Interviewer: How does a small helical protein grip a surface of greasy strands bordered by polar and charged loops? That is the problem posed by this site on a DUF5655 domain-containing protein from Eubacteriales.

The target's sequence: MLDNMLDALKKTPELLTIYEKLKTTLQERYPATVIACQASQIAFVHDELPYLVVTLPHRKKAGQEPYLILSVFLSKRLDNSRFVQITEPYANVWLHHLFLHCVQDLDTDILQWIDLAYRENELTSIPKITHV

The starting minibinder, 93 residues long: MTLEEMFSIIDEVDRDEEAKEYLKDFIKKLINKEIKTTEKDKKKLMRKAGLLFDDDEGRFYAYTLISLADDDDELLDIIKDIVEKLKERLERQ

Predicted complex (target, then binder):
């Protein structure tokens, strides 16, 4: 039996608290969301496309404050200092990574970006990976 | 997970053969310390690893994890995670 992302979160109660607030918030806003708990990430899915992924830092360094990594999937690049890293693995697929250190970090800006990603999946549920 | 185990799993995947060979070669280079991965290498690795999955959940799993790797040791651990996901997919079929 393989461990999964939720099992990892339970080992860090402060991060689990942040995750549960996020989950509750998104489930209330987007009842059609499907949550896929995988070995190393939790994917929030709309119309079979992930719009948000939650991960943990792969390595824990001594003295580092714990944080969650949110990855927001958008069809275009958004420029904002909150994003610690932005990557385009594929044309029109932009991963925007940001950190949550506490529940208060989950603010209106982040929720607006998540909303944009969620709604893009309604409009673009077809175009995707078939273009290599 | 051992190198031999990873290659066996990758070989079993019924997907793009060029992508399978690319991934196996990349794993060997990482284990043997024969590569220092650039962002360009990571981007190509994302695309090739993604081709081994038949749905967006698997592809984005690979994209997200590879994107977050800070160095080659992390990247190797991440690739092992991705291969484990391929194994889980094969076992469901």
């Amino acid at each position: 039996m393989l461990d999964n992302m939720l099992d990892a979160l339970k080992k860090t109660p402060e991060l689990l608290t942040i995750y549960e607030k996020l989950k509750t918030t998104l489930q209330e806003r987007y009842p059609a969301t499907v949550i896929a708990c995988q070995a190393s990430q939790i994917a929030f899915v709309h119309d079979e496309l992930p719009y948000l992924v939650v991960t943990l830092p792969h390595r824990k360094k001594a003295g580092q404050e714990p944080y969650l990594i949110l990855s927001v999937f958008l069809s275009k690049r958004l420029d904002n200092s909150r994003f610690v890293q932005i990557t385009e693995p594929y044309a029109n697929v932009w991963l925007h990574h940001l950190f949550l250190h506490c529940v208060q970090d989950l603010d209106t800006d982040i929720l607006q970006w998540i909303d944009l990603a969620y709604r893009e999946n309604e409009l673009t549920s077809i175009p995707k990976i078939t273009h290599v | 997970m051992t190198l031999e185990e990873m290659f066996s799993i990758i070989d079993e995947v019924d997907r793009d053969e060029e992508a399978k060979e690319y991934l196996k070669d990349f794993i060997k280079k990482l284990i043997n310390k024969e590569i220092k991965t650039t962002e360009k290498d990571k981007k190509k690795l994302m695309r090739k690893a993604g081709l081994l999955f038949d749905d967006d959940e698997g592809r984005f799993y690979a994209y997200t994890l590879i994107s977050l790797a800070d160095d080659d040791d992390e990247l190797l651990d991440i690739i092992k995670d991705i291969v484990e996901k391929l194994k889980e997919r094969l076992e469901r079929q």

Designer: It needs to cover the nonpolar side chains while giving the polar ones partners. Every structure and binding effect here comes from computation, not measurement. Helix 4 of the binder lies across the strands, flanked by helices 3 and 5. Edits are always to the binder, and each variant is built on and compared with the best design so far.

Interviewer: Start with I78L and E84I, in helix 5.

Designer: Ile78 rests against target His58, and Glu84 has no lasting contact. The variant scores below the start. Leu78 still meets His58 and Ile84 finds no partner, but the binder shifts, and its Lys43 loses a hydrogen bond to the backbone of target Glu88.

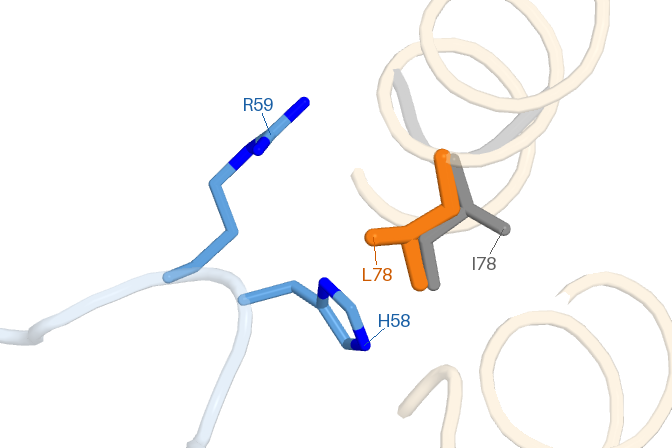
I78L near target His58 and Arg59, with the old binder overlaid on the new pose; old side chains are gray, new ones orange and target residues blue. The close-ups each come from a single predicted structure, whose polar contacts are dashed; some don't hold up in repeat predictions, and the text doesn't count them.

Interviewer: What about R47K, E74Q and D77E?

Designer: Arg47, in helix 3, hydrogen-bonds to the backbone of target Pro89 and lies against Tyr90; both helix 5 acids touch target His58. Predicted affinity decreases. Gln74 keeps its contact, but Glu77 only grazes the target and Lys47 lets go, perhaps for want of arginine's broad guanidinium group.

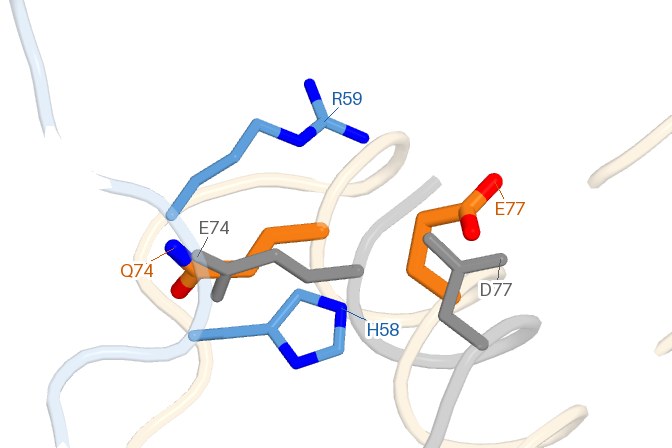
E74Q and D77E beside target His58 and Arg59.

Interviewer: And S8E with E57A?

Designer: Ser8, in helix 1, is off the interface, while Glu57, in helix 4, hydrogen-bonds to target Gln38. The pair is predicted to be neutral. Glu8 contacts nothing, and Ala57 just brushes target Pro50.

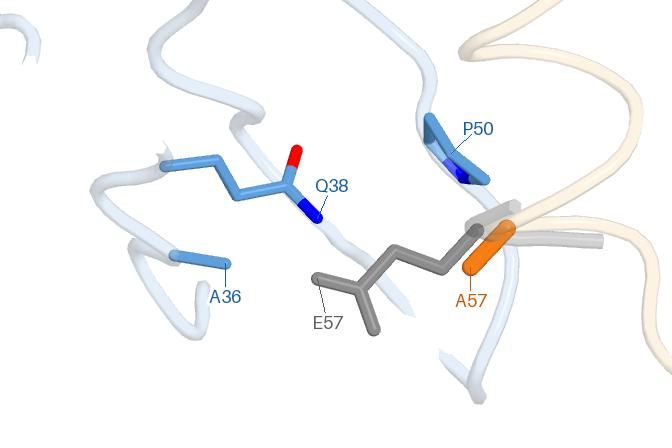
E57A with target Ala36, Gln38 and Pro50.

Interviewer: What does E57A do alone?

Designer: It removes the same bond to target Gln38 and is predicted to be harmless. That bond may barely repay the cost of taking both groups away from water. Glu57 stays.

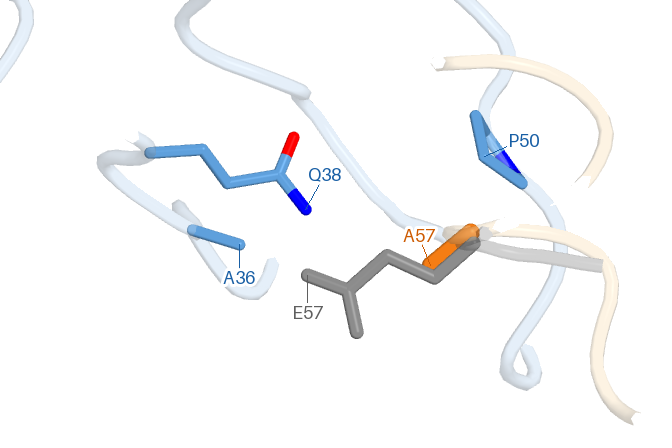
The single edit E57A near target Ala36, Gln38 and Pro50.

Interviewer: How about Y61V, L68T and D71Q?

Designer: In helix 4, Tyr61 contacts target Gln38, Gln41 and the Ser40 backbone, and Leu68 sits against target Thr55, Ile69 and His97. Asp71, in the following loop, pairs with target Arg59. This variant is far less likely to bind, by the model. No reliable pose emerges, plausibly because two large side chains and a charge go at once.

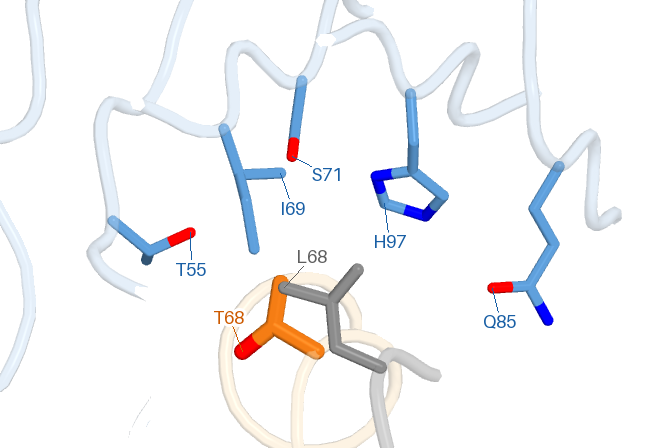
L68T with target Thr55, Ile69 and His97.

Interviewer: Take R59P and D73Y.

Designer: The binder's own Arg59, in helix 4, has no steady partner, and Asp73, in helix 5, hardly reaches target Arg59. The variant scores level with the start and is not kept. Pro59 skims target Tyr90 and Tyr73 makes no lasting contact. The binder moves, and its gains and losses seem to cancel.

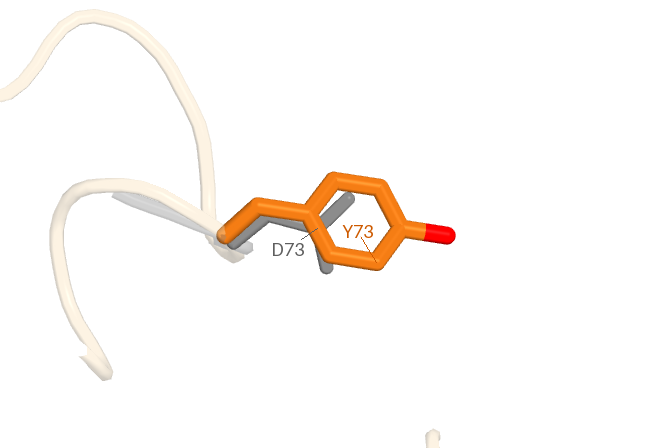
D73Y with the old binder overlaid on the new pose and no target residue close enough to draw.

Interviewer: Now Y61N, L65R and E74D?

Designer: Tyr61 lies along the target's Gln38 to Gln41 stretch, Leu65 of helix 4 touches target Ser40, and Glu74 touches target His58. The set is predicted to be deleterious. In a shifted pose, Arg65 bonds to the backbone of target Leu56 and Asp74 pairs with target Arg59, but Asn61 scarcely makes contact. The new polar links may not compensate for the lost ring.

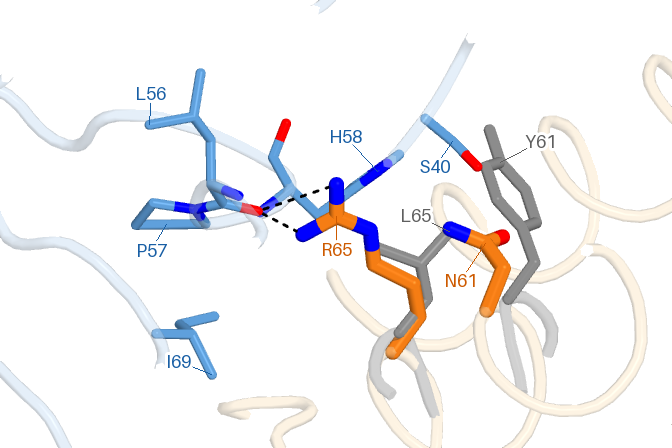
L65R and Y61N near target Ser40, Leu56 and His58, with the old binder overlaid on the new pose.

Interviewer: What happens with D56G and K85L?

Designer: Asp56, in helix 4, presses on target Leu49, and Lys85, in helix 5, grazes target Gln38. Predicted affinity increases, making this the best design so far. Neither new residue touches much, but binder Phe60 now reaches target Leu49, and Tyr63 reaches target Val93. Removing a charged side chain beside a leucine may let the helix settle, although the two edits are not separated.

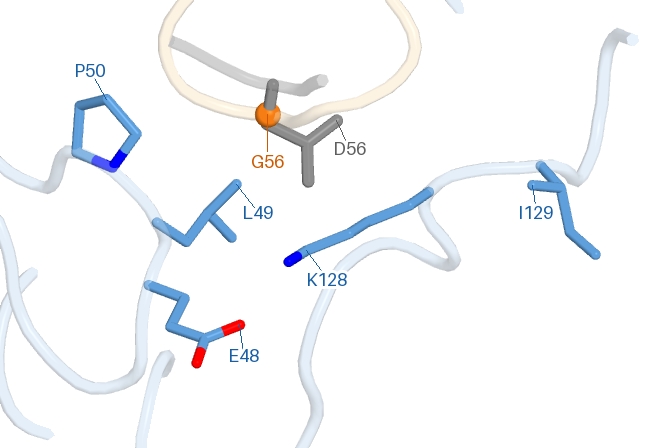
D56G with target Glu48, Leu49 and Pro50.

Interviewer: On that new base, E74K?

Designer: Glu74 lies against target His58, and reversing its charge is predicted to be very harmful. Lys74 loses the contact and the binder shifts. The target's nearby Arg59 and Lys60 probably repel it.

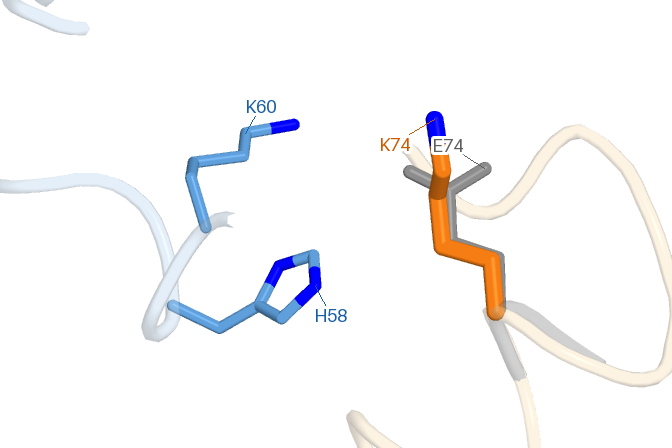
E74K near target His58 and Lys60, with the old binder overlaid on the new pose.

Interviewer: And R15Y with E74L?

Designer: Arg15, in a loop, brushes target Val132, and Glu74 again starts on target His58. The variant scores far below the best design so far, with no dependable pose. Leucine probably suits this basic loop poorly, though Tyr15 could contribute.

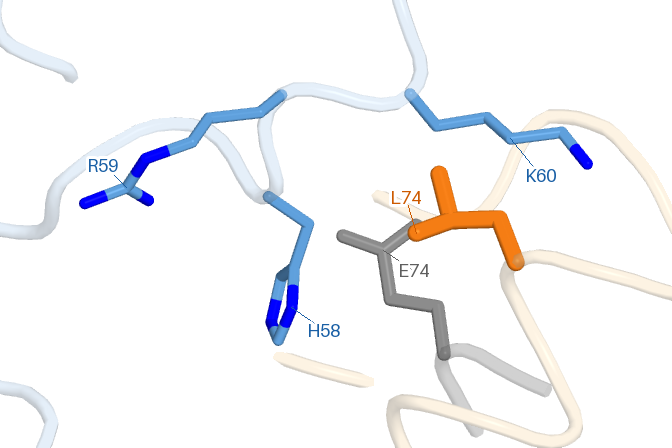
E74L with target His58, Arg59 and Lys60.

Interviewer: What of K43E, M46I and F60W?

Designer: In helix 3, Lys43 bonds to the backbone of target Glu88 and Met46 touches target Pro89. Phe60, in helix 4, covers target Leu49, Pro50, Phe73 and Val93. Predicted affinity decreases. The pose moves, Glu43 and Ile46 largely disengage, and Trp60 keeps only Pro50 and Phe73. The bigger ring may crowd the interface, and Glu88 may repel Glu43.

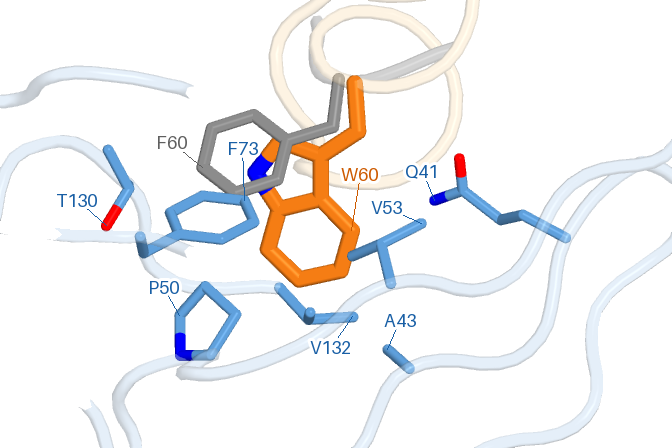
F60W near target Pro50, Val53 and Phe73, with the old binder overlaid on the new pose.

Interviewer: Then D54P, F60A and D70E?

Designer: Both aspartates are in loops and lack steady partners, while Phe60 covers that same nonpolar patch. The combination is predicted to be beneficial and becomes the best design so far. Pro54 touches nothing, Ala60 still meets target Pro50 and Phe73, and the longer Glu70 forms a salt bridge with target Lys61. Binder Tyr61 regains a bond to the target's Ser40 backbone, lost in the previous best design. A closer fit and the added charge pair could both matter.

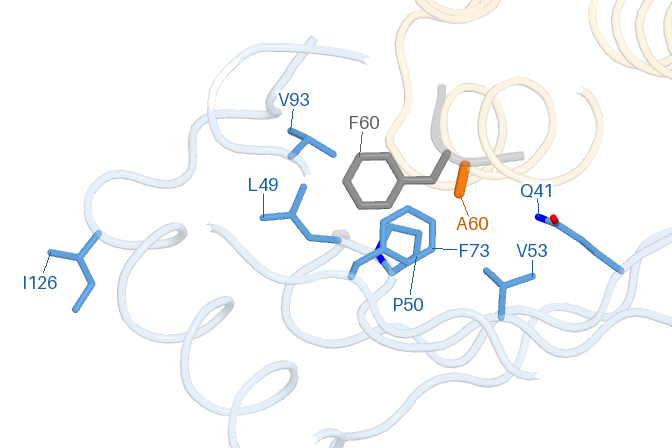
F60A with target Leu49, Pro50, Phe73 and Val93.

Interviewer: How do G56L and T64N fare?

Designer: Both are in helix 4, where Gly56 skims target Pro50 and Thr64 rests on target Val53. The model makes binding much less likely. Leu56 reaches target Leu49 and Asn64 adds a hydrogen bond to target Ser71, yet binder Tyr61 loses target Ser40. Bulk at 56, or an amide against the nonpolar strands, may unseat the helix.

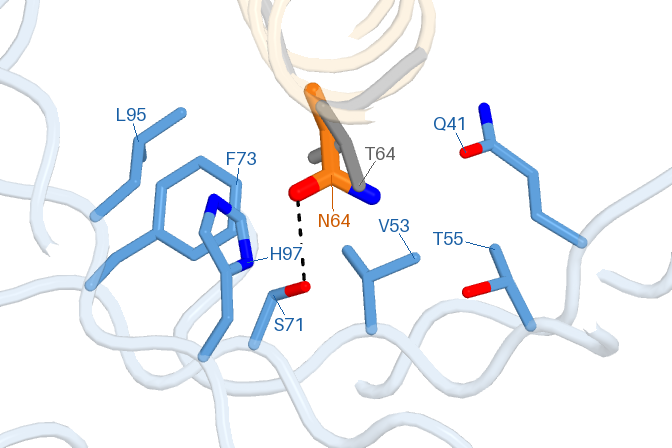
T64N with target Val53, Ser71 and Phe73.

Interviewer: Consider R59F, D81E and R92N.

Designer: Binder Arg59 now touches target His131. In helix 5, Asp81 hydrogen-bonds to target Ser40 and Arg92 is free. Predicted affinity falls sharply. Phe59 goes to target Pro89 and Tyr90, Glu81 trades Ser40 for His58, and Asn92 stays free. Binder Met46 and Arg47 lose Pro89 and Tyr90 as the pose shifts, so the new ring may displace them.

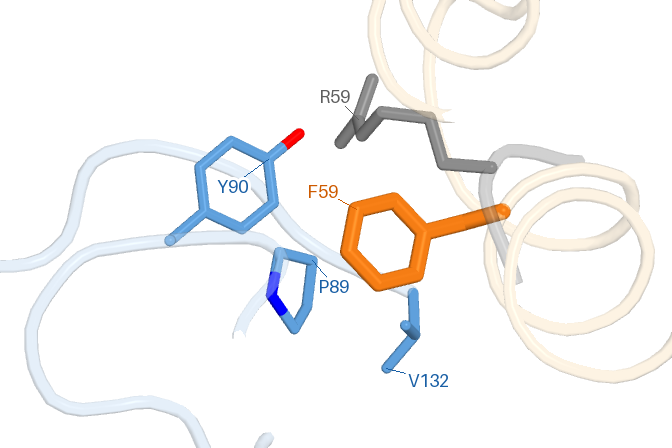
R59F near target Pro89 and Tyr90, with the old binder overlaid on the new pose.

Interviewer: R89Q by itself?

Designer: Arg89, in helix 5, only grazes target Gln38. The edit is predicted to be strongly deleterious. Gln89 has no steady contact, and binder Tyr61 loses target Gln38 and its bond to Ser40. The effect looks indirect, and the contacts don't explain its size.

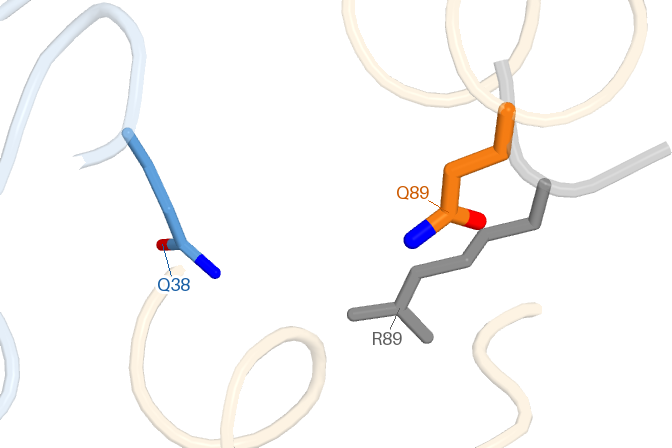
R89Q beside target Gln38.

Interviewer: What about K43S and D77T?

Designer: Lys43 by now only brushes target Glu88 and Pro89, while Asp77 hydrogen-bonds to target His58. The pair scores far below the best design so far. Ser43 is similarly peripheral, and Thr77 touches His58 without the bond. Losing the carboxylate may be costly, as may losing a positive charge near Glu88.

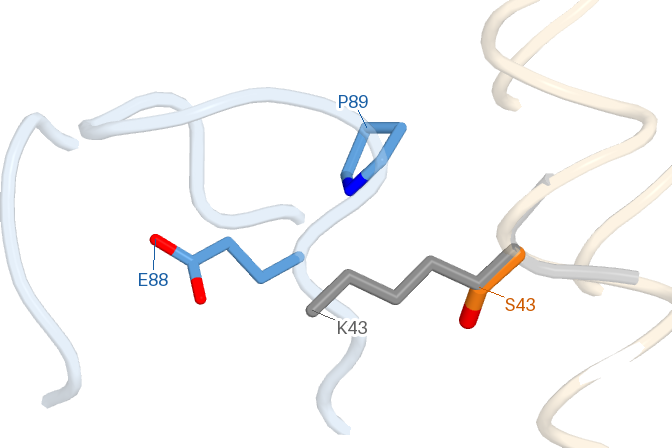
K43S with target Glu88 and Pro89.

Interviewer: And K43T with Y61F?

Designer: Lys43 has that same light contact, and Tyr61 lies on target Gln38, Ser40 and Gln41, bonding to the Ser40 backbone. Together the edits are predicted to be harmful. Thr43 stays marginal, while Phe61 gains target Ala43 and Val53 but loses Ser40. The tyrosine hydroxyl may hold the ring in place, though Thr43 could share the blame.

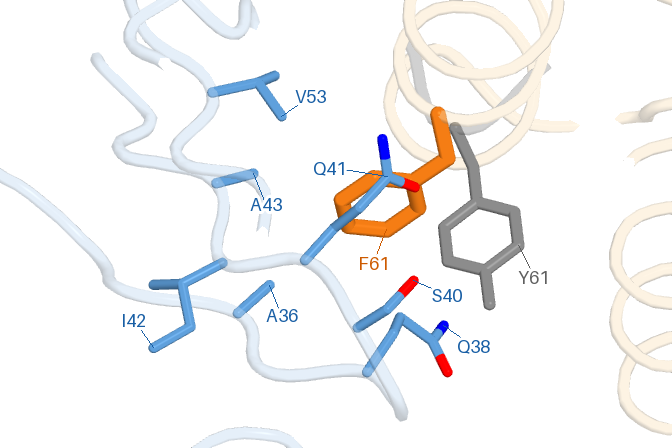
Y61F with target Gln38, Ser40, Gln41, Ala43 and Val53.

Interviewer: How about D55L, R59Y and A60N?

Designer: Asp55 is a free loop residue, binder Arg59 touches target His131, and Ala60 meets target Pro50 and Phe73. There is a large drop in predicted affinity. Leu55 lands on target Tyr90, Tyr59 on Phe73 and Leu95, and Asn60 on Thr55. The new residues seem to pull the binder into a poorer position.

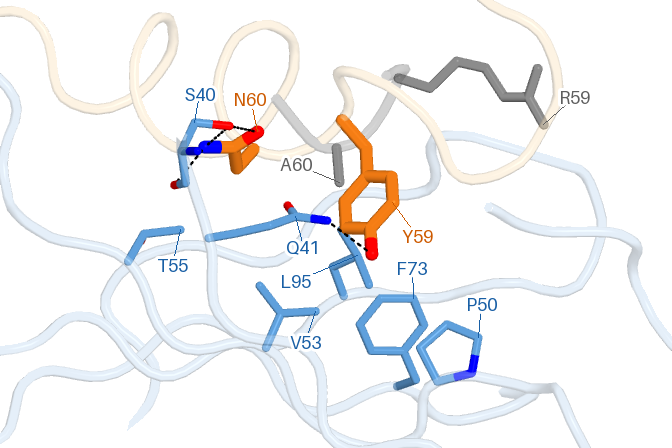
A60N and R59Y near target Thr55, Phe73 and Leu95, with the old binder overlaid on the new pose.

Interviewer: What does D73E do?

Designer: Asp73 barely reaches target Arg59. Lengthening it is predicted to be helpful, and the edit is kept. Glu73 forms a salt bridge with that arginine, and binder Glu74 now does too. The extra methylene probably brings the charge within range, whereas the earlier tyrosine offered no charge at all.

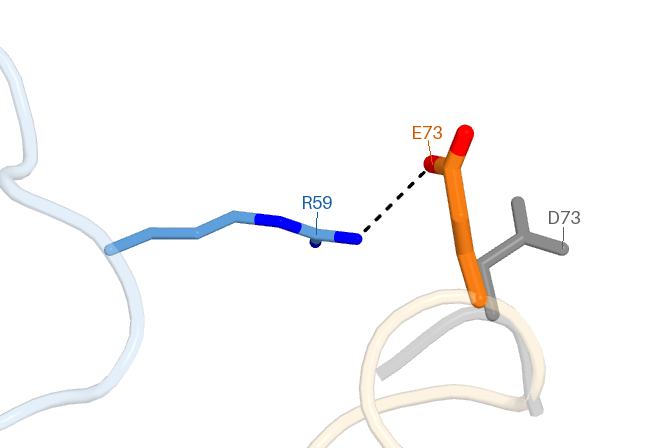
D73E beside target Arg59.

Interviewer: Which design comes out best overall?

Designer: That one, carrying D54P, D56G, F60A, D70E, D73E and K85L. It scores far above the start, with a confidently modelled interface.

Its sequence: MTLEEMFSIIDEVDRDEEAKEYLKDFIKKLINKEIKTTEKDKKKLMRKAGLLFPDGEGRAYAYTLISLAEDDEELLDIIKDIVELLKERLERQ

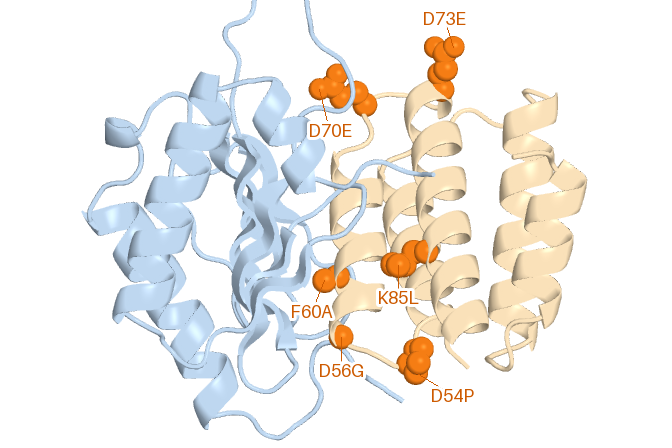
The final complex, with the target pale blue, the binder pale orange and side chains that differ from the start as orange spheres.

Interviewer: So what does this target want from a binder?

Designer: The predictions favor a helix 4 that fits closely over the strands: small residues at binder positions 56 and 60, Thr64 on target Val53, Leu68 on target Ile69 and His97, and Tyr61 bonded to the target's Ser40 backbone. Binder Met46, Arg47 and Tyr63 cover the target's Thr87 to Leu95 stretch. Most of these preferences rest on grouped edits.

They also favor acids along the target's basic loop: Glu70 for Lys61, Asp71, Glu73 and Glu74 for Arg59, and Asp77 for His58. The single edits argue for glutamate's reach at 73, for keeping Arg89, and against a positive charge at 74. Less certainly, they and the grouped edits together argue against bulk at 56, an aromatic ring at 59, and replacing Lys43 or Tyr61.